# Design review: a nanobody against a Streptomyces CATRA-associated protein

## The starting interface

The target was a CATRA-Associated Small Protein domain-containing protein from Streptomyces, and the binder was a 124-residue nanobody (VHH). All structures and binding effects described here were computed, not measured.

Target sequence: MTDGALADSALRAGDALELVSDWTATPEQWQHVLQLLARLDDAVDRRDAAAMRAAADALEDLDAYRDPGRVGETPPGPPPPPVLDRIPKLVDRIGRLRAGRNA

Starting design: EVQVVESGGGLVQPGGSLRLSCAASGFTFSSENYSMAWYRQAPGNQHERVAIIRGSGRTGYRDSVKGRFTISRDNAKNTGYLQMNSLKSEDTAVYYCATTLMPIDSGRGFERYWGQGTQVTVSS

Predicted complex (target, then binder):
């Protein structure tokens, strides 16, 4: 795995994180987002370009399946605190990988 | 300081074309450090995003403009463009450019900057 592949995967991850920061979603959808963010975090720790790309792609695929909610379900809302806490830290780490620096 | 300036709006007949420009300045990041998006707002409505070009170069469009609008950028000039073809009266709005930065070690995550808007009017 080359440094170029890692930088490309970091760019893709940055795109996905920007998208997520603008979402409204149900609590169940936010739990799925948190699982994907944890997978991304682990991939960044391991500098695993393929895993980073896979997590980013999975996050973007949630946008395509976004559900507006159903009668009797908790309505969609903005990112909850666990997501808000994690995104800026991931953005910073992803930015360092993109620049060819140690995350 | 980061500045964003739109240009290229105007009056055009239905079926016509316009090209909007969005010039961003005041930062030294490479193209992978920012995204640009175009939003529009008609009177009485909320802002809606019509197009985005991301740090990676990937693009996205609102369904109502797909096939008619094309977003692009010149990374060397930090300038984005929105080519609007086959314009309809429903496209009448003030168009705003937003530039989103992903600075290293900022602690703030994304930083978004908006221009003041450019009017696009489509009428017979």
């Amino acid at each position: 795995m080359t440094d170029g592949a890692l930088a490309d995967s970091a760019l893709r991850a940055g795109d996905a994180l920007e998208l997520v920061s603008d979402w409204t979603a149900t609590p169940e959808q936010w739990q799925h987002v948190l699982q994907l963010l944890a997978r991304l975090d682990d991939a960044v720790d391991r500098r695993d370009a393929a895993a980073m790309r896979a997590a980013a792609d999975a996050l973007e695929d949630l946008d395509a399946y976004r559900d507006p909610g159903r009668v009797g379900e908790t309505p969609p809302g903005p990112p909850p605190p666990p997501v808000l806490d994690r995104i800026p830290k991931l953005v910073d780490r992803i930015g360092r990988l993109r620049a060819g620096r140690n995350a | 300081e980061v500045q964003v300036v739109e240009s290229g709006g105007g009056l055009v007949q239905p079926g016509g074309s316009l090209r909007l420009s969005c010039a961003a300045s005041g930062f030294t990041f490479s193209s992978e450090n920012y995204s640009m998006a175009w939003y529009r707002q008609a009177p009485g409505n909320q802002h809606e995003r019509v197009a985005i070009i991301r740090g990676s170069g990937r693009t996205g469009y609102r369904d109502s403009v797909k096939g008619r609008f094309t977003i692009s950028r010149d990374n060397a000039k930090n300038t984005g463009y929105l080519q609007m073809n086959s314009l309809k009266s429903e496209d009448t709005a003030v168009y705003y450019c937003a530039t989103t930065l992903m600075p290293i070690d900022s602690g703030r995550g994304f930083e978004r900057y908006w221009g003041q808007g450019t009017q696009v009017t489509v009428s017979s």

Numbering is sequential along each chain and follows no antibody scheme.

The nanobody's three binding loops, CDR1 to CDR3, lay mainly against two helical stretches of the target. One presented a row of acidic side chains: Asp15, Glu18 and Asp22. Binder Arg58 formed salt bridges with Asp15 and nearby target Glu60, binder Ser35 and Thr100 hydrogen-bonded to Glu18, and binder Arg112 paired with Glu18 and Asp22.

On the other stretch, target Val91 and Gly95 supported Met102 and Ile104 of CDR3, while target Arg98 met CDR1. Binder Phe110 spanned both stretches. Each candidate below was made from, and compared with, the working design, meaning the best design up to that point.

## Contacts across the three loops

Predicted binding by the Ile104→Gln variant trailed that of the starting design. In CDR3, Ile104 had rested against target Gly95, where the lack of a side chain lets a nonpolar group approach the helix closely. Polar glutamine may have suited that surface less well, but the candidate gave no reliable pose in which to check.

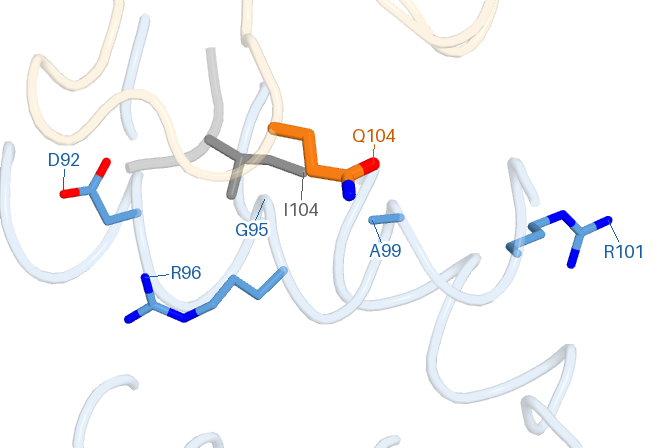
Ile104→Gln near target Asp92, Gly95 and Arg96, with the old side chain in gray, the new one in orange and target residues in blue. These views use one predicted model apiece and draw its polar contacts as dashes; the text goes by what most predictions agree on, which may be fewer bonds.

The Asn33→Trp/Ser56→His/Gly107→His variant's affinity was estimated to be far lower than that of the working design. Asn33 in CDR1 had touched target Arg98, Ser56 in CDR2 had hydrogen-bonded to target Asp15, and Gly107 in CDR3 had grazed target Pro88. All three replacements added bulk, so crowding was plausible, although the new complex was too uncertain to interpret.

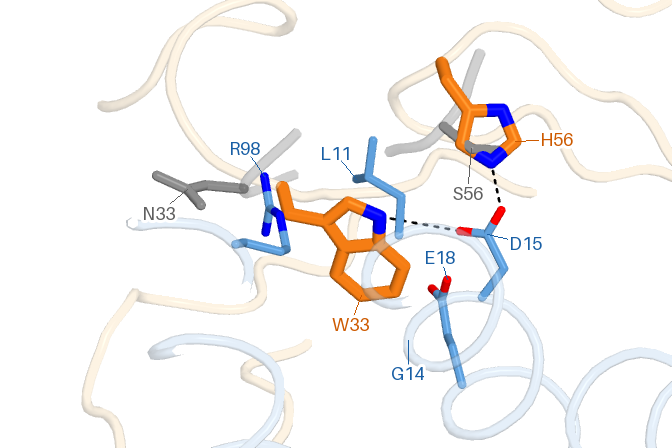
Ser56→His and Asn33→Trp, with target Leu11, Asp15, Glu18 and Arg98.

With Arg54→Lys/Ser56→Lys/Met102→Ser swapped in, the nanobody was predicted to be a much weaker binder. The two CDR2 residues had contacted target Asp15, and Met102 had lain against target Gly14 and Val91. No dependable placement emerged. Serine could hardly have reproduced methionine's nonpolar contact, but its effect could not be separated from that of the lysines.

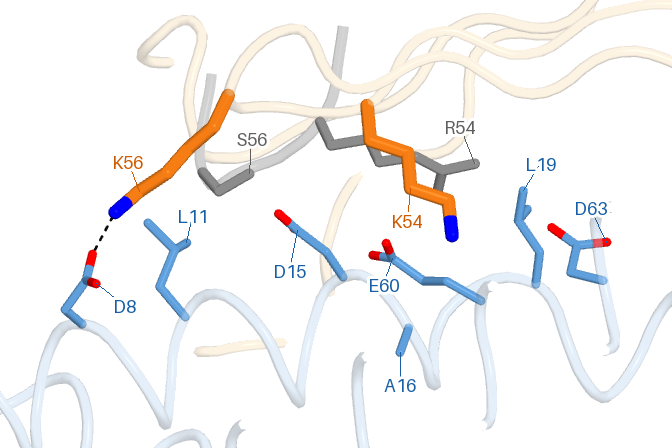
Arg54→Lys and Ser56→Lys, with target Asp8, Asp15, Leu19 and Glu60.

## CDR2 and the middle of CDR3

For Arg54→Phe, computed binding to the target was higher. Arginine had leaned on target Asp15 without forming a salt bridge, whereas phenylalanine kept that contact and also reached target Leu19. The ring probably made better use of this nonpolar patch among the acids. Binder Ser56 lost its hydrogen bond to Asp15, while framework residues Tyr39 and Arg49 gained a hydrogen bond and a salt bridge, respectively, with target Asp22. This candidate became the working design.

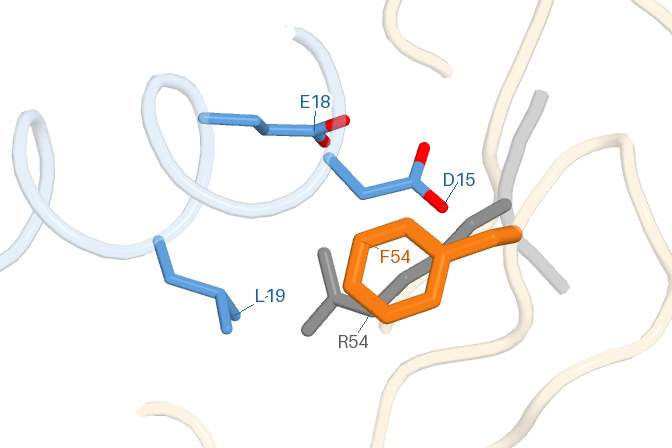
Arg54→Phe beside target Asp15, Glu18 and Leu19.

The predicted effect of Ser56→Arg on binding was positive. Serine had by now only brushed target Leu11 and Asp15. The longer arginine lay along Leu11 and formed a salt bridge with target Asp8, a likely source of the gain. Binder Thr100 also recovered a hydrogen bond to target Glu18, and Met102 exchanged contact with target Ile94 for Arg98. The substitution was carried forward.

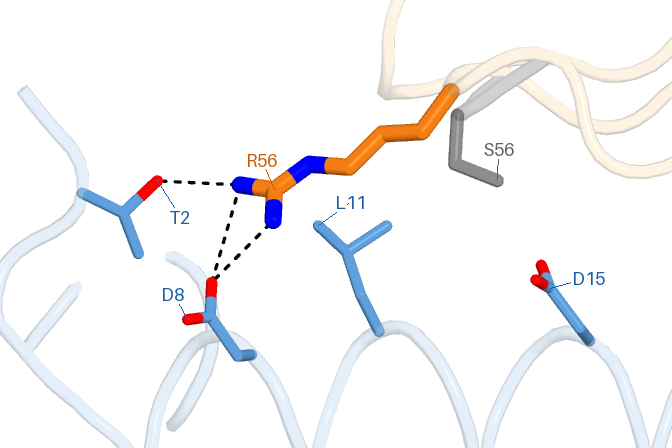
Ser56→Arg with target Asp8, Leu11 and Asp15.

Modelled binding by the Phe54→His/Arg58→Asp/Asp105→Glu variant fell far behind that of the working design. The nanobody adopted a different pose, in which His54 met target Arg12 instead of Asp15 and Leu19. Asp58 paired with target Arg12 and Arg53, replacing the bridges to Asp15 and Glu60. In CDR3, Glu105 had no stable partner where aspartate had paired with target Arg96. Charge reversal at position 58 may have driven the shift, but it was not tested alone.

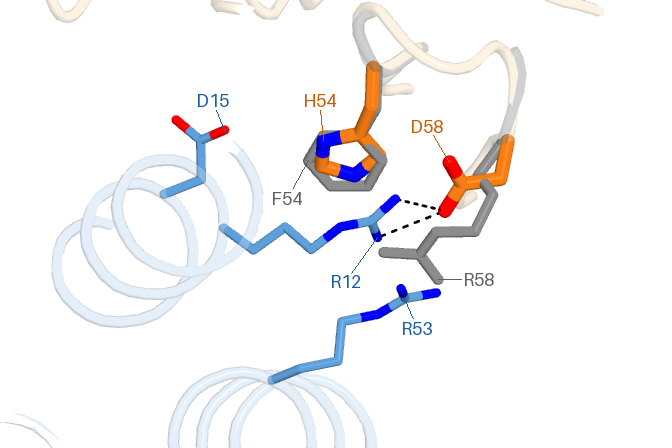
Arg58→Asp and Phe54→His with target Arg12, Asp15 and Arg53, the previous binder superimposed on the new pose.

The Arg56→Ser/Pro103→Leu/Asp105→Gly variant's affinity was estimated to be higher than that of the working design. Restoring Ser56 gave up the bridge to target Asp8, and Leu103 only skimmed target Val91 and Asp92, where proline had made no lasting contact. Gly105 replaced the bridge to target Arg96 with a backbone hydrogen bond to Asp92. Among other shifts, binder Met102 and Phe110 gained contact with target Ile94 and Ile87, respectively, while Thr100 lost its hydrogen bond to target Glu18.

Removing a rigid proline and a negative charge near Asp92 may have let CDR3 settle against the helix, though no single substitution could be credited. All three entered the working design.

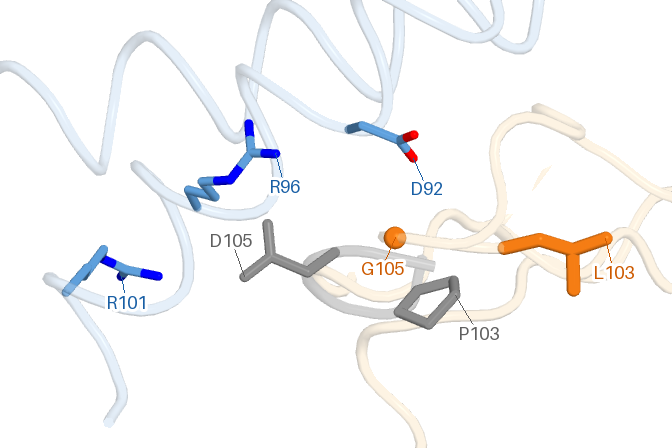
Asp105→Gly and Pro103→Leu, with target Asp92, Arg96 and Arg101.

## Around target Glu18 and Asp22

Swapping in Ser35→His/Phe54→Ser/Arg112→Ile gave what was expected to be a much weaker binder. Ser35 had hydrogen-bonded to target Glu18, Phe54 had covered target Asp15, Glu18 and Leu19, and Arg112 had engaged target Ser21 and Asp22. The candidate could not be placed with confidence, perhaps because all three loops had their contacts with this helix altered at once.

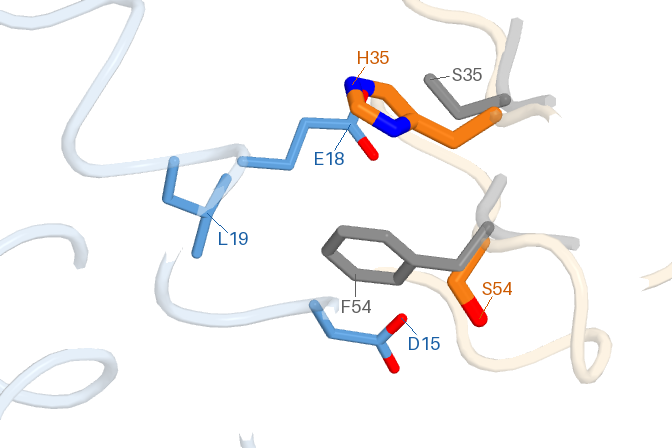
Phe54→Ser and Ser35→His near target Asp15, Glu18 and Leu19, the variant superimposed on the earlier design's pose.

For Arg112→Lys, predicted binding was roughly steady. Lysine preserved this CDR3 position's salt bridge to target Asp22, but lost arginine's packing against that residue and its hydrogen bond to target Ser21. The positive charge therefore seemed to matter most. The working design kept arginine.

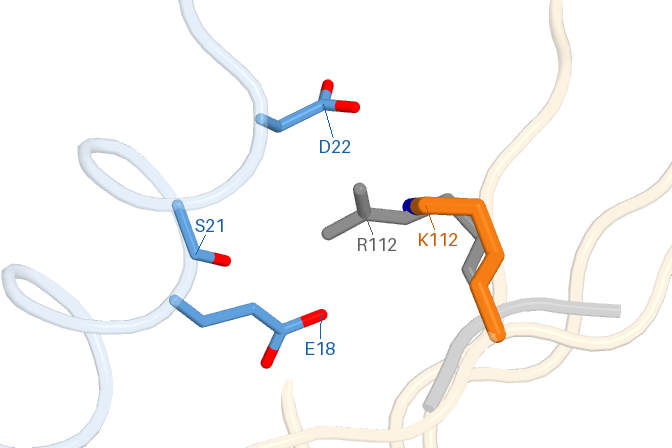
Arg112→Lys with target Glu18, Ser21 and Asp22.

The computed effect of Phe110→Tyr on binding was negative. Tyrosine retained the ring's contacts with target Leu17, Glu18, Ile87 and Val91 and added hydrogen bonds to the target backbone at Gly14 and Glu18. Binder Arg112, meanwhile, lost its bond to target Ser21. Taking a hydroxyl out of water and into a largely nonpolar site may have cost more than the new bonds returned.

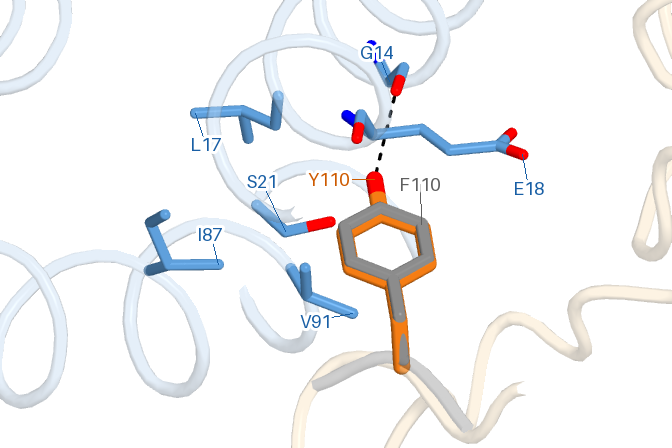
Phe110→Tyr among target Gly14, Leu17, Glu18, Ile87 and Val91.

Binding by the Phe110→Leu variant was predicted to trail that of the working design. Leucine still met target Glu18, Ile87 and Val91 but no longer reached Leu17, and binder Met102 shifted from target Ile94 to Gly14. Together with the tyrosine result, this suggested a site that preferred both the size and the nonpolar character of phenylalanine.

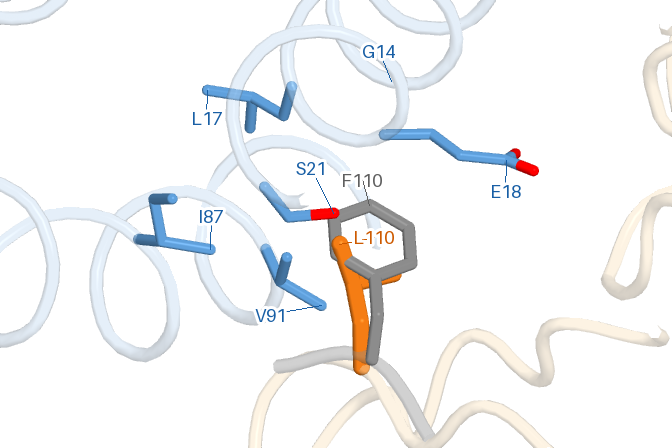
Phe110→Leu among target Leu17, Glu18, Ile87 and Val91.

The Thr100→Ser variant's affinity was estimated to be lower than that of the working design. Threonine, near the start of CDR3, had pressed against target Glu18, and serine formed a hydrogen bond with it instead. Bonds from binder Ser106 to target Asp92 and from binder Arg112 to target Ser21 disappeared. Threonine's extra methyl group may have supplied packing and helped hold the loop's shape.

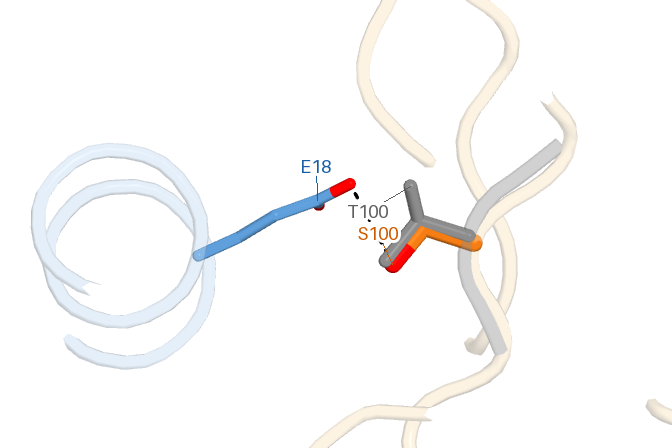
Thr100→Ser beside target Glu18.

## Along the acidic helix

With Asn33→His/Arg58→Tyr/Arg112→Ser in place, the nanobody was modelled as a much weaker binder. His33 kept asparagine's hydrogen bond to target Arg98. Tyr58 still touched target Arg12 but lost the bridges to Asp15 and Glu60, while Ser112 held neither target Ser21 nor Asp22. Binder Tyr39 also stopped packing against Asp22. Removing two positive charges from opposite an acidic surface was the likeliest explanation.

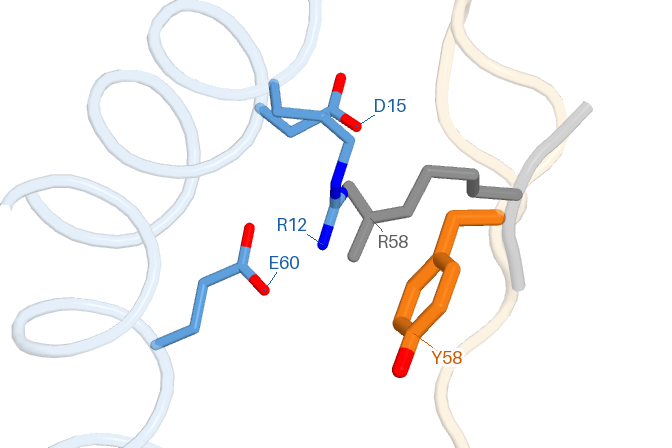
Arg58→Tyr with target Arg12, Asp15 and Glu60.

For Phe54→Ile, predicted binding was far lower. The CDR2 ring had spread over target Asp15, Glu18 and Leu19, and the isoleucine candidate yielded no trustworthy pose. Hydrophobicity alone was apparently insufficient. A shorter, branched side chain may have been unable to lie along this surface as phenylalanine did, or as the original arginine partly had.

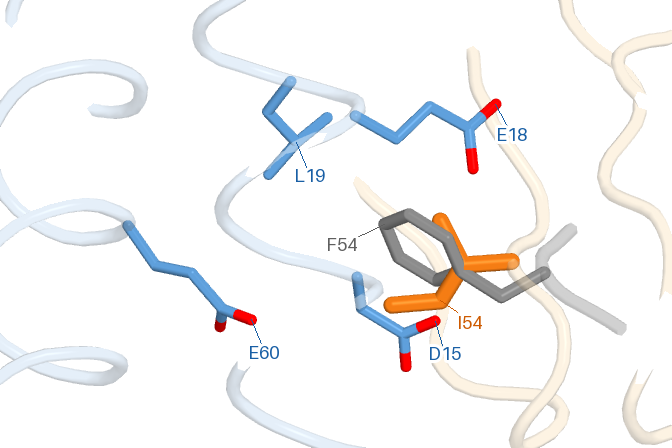
Phe54→Ile with target Asp15, Glu18, Leu19 and Glu60.

The modelled effect of Arg112→Tyr on binding was strongly negative. Tyrosine made only glancing contact with target Glu18, Ser21 and Asp22, losing both the hydrogen bond to Ser21 and the salt bridge to Asp22. Since lysine had been tolerated, the missing charge was the probable cause, though a poorly fitting ring could have contributed.

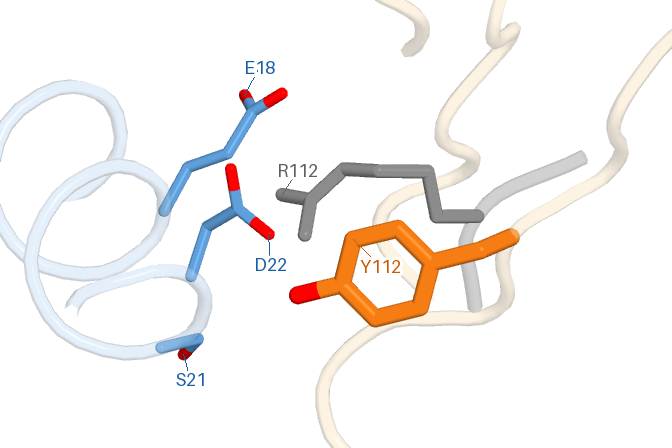
Arg112→Tyr with target Glu18, Ser21 and Asp22.

## The CDR3 tip and the CDR2 flank

Predicted binding by the Ser106→Tyr variant resembled that of the working design. Both residues hydrogen-bonded to target Asp92 through the binder's backbone, which probably explained why such different side chains performed alike. Serine was retained.

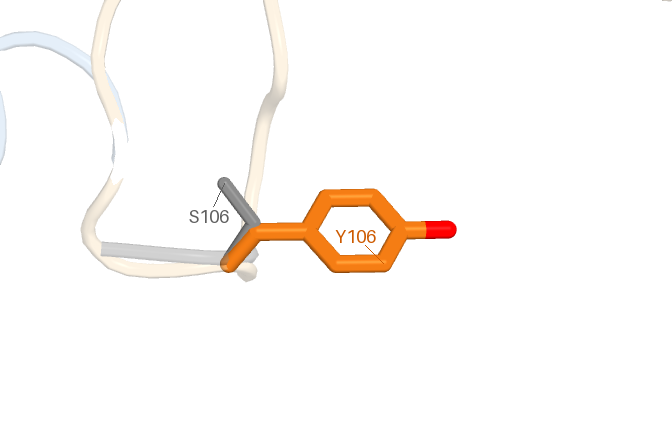
Ser106→Tyr, with no target residue near enough to be drawn.

The Ser35→Asn/Ser106→Arg/Gly109→Trp variant's affinity was estimated to be far below that of the working design. Asn35 kept the hydrogen bond to target Glu18. Trp109 lay against target Ser21, Ile87, Pro88 and Val91, where glycine had scarcely made contact. However, the backbone bonds from binder positions 105, 106 and 107 to target Asp92 all vanished, and framework Arg49 came close to the like-charged target Arg66. Fitting the tryptophan may have displaced the loop, although Arg106 could also have disturbed it.

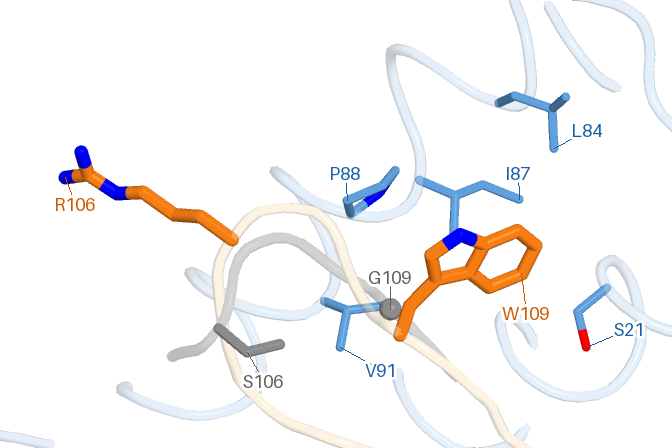
Gly109→Trp and Ser106→Arg, with target Ser21, Ile87, Pro88 and Val91.

Swapping in Arg58→Ile left the nanobody a weaker predicted binder. Isoleucine kept the contact with target Arg12 and removed the close approach of two positive charges, but it forfeited the bridges to target Asp15 and Glu60. Binder Arg112 also lost its bond to target Ser21. Arginine's attraction to the acids appeared to outweigh its repulsion from Arg12.

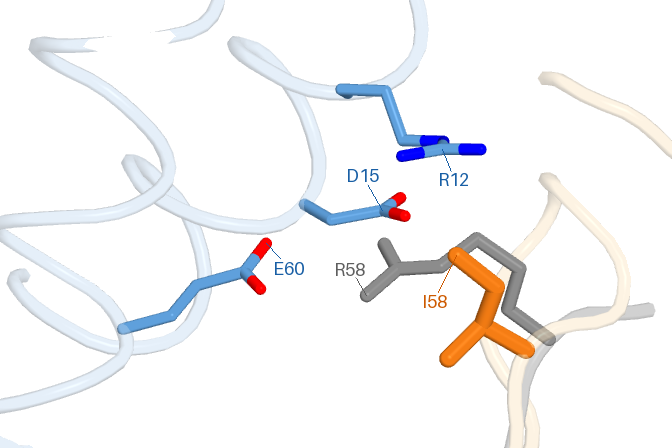
Arg58→Ile with target Arg12, Asp15 and Glu60.

## The whole interface

The highest-ranked design differed from the start by Arg54→Phe/Pro103→Leu/Asp105→Gly, with position 56 back at serine. Its predicted binding was far better than that of the starting design, and its interface was modelled with confidence.

Final design: EVQVVESGGGLVQPGGSLRLSCAASGFTFSSENYSMAWYRQAPGNQHERVAIIFGSGRTGYRDSVKGRFTISRDNAKNTGYLQMNSLKSEDTAVYYCATTLMLIGSGRGFERYWGQGTQVTVSS

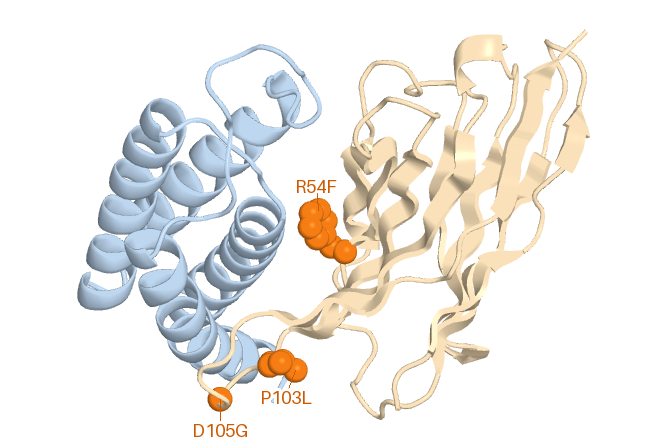
The final complex, with the target in pale blue, the binder in pale orange and side chains that differ from the start as orange spheres.

The predictions favored positive charges at both ends of the target's acidic row: arginine at binder position 58 for Asp15 and Glu60, and arginine or lysine at 112 for Asp22. They also favored phenylalanine at 54, over target Leu19, and at 110, between target Leu17, Ile87 and Val91. Against target Glu18, threonine was preferred to serine at binder position 100. Framework Tyr39, Arg49 and Arg62 added contacts to target acids, but were never varied.

Along the other helical stretch, the predictions favored nonpolar Ile104 over target Gly95 and a CDR3 backbone that could bond to target Asp92 from positions 105 to 107. Binder Ser35, Met102, Leu103 and Gly105 belonged to the preferred arrangement, although none was tested alone. Position 106 tolerated tyrosine.

The changes to avoid, by these predictions, were removing the charge at 58 or 112, replacing either phenylalanine with an aliphatic residue, and adding polarity at 104 or 110. New hydrogen bonds or extra packing were no guarantee of better predicted binding when existing contacts were lost along with them.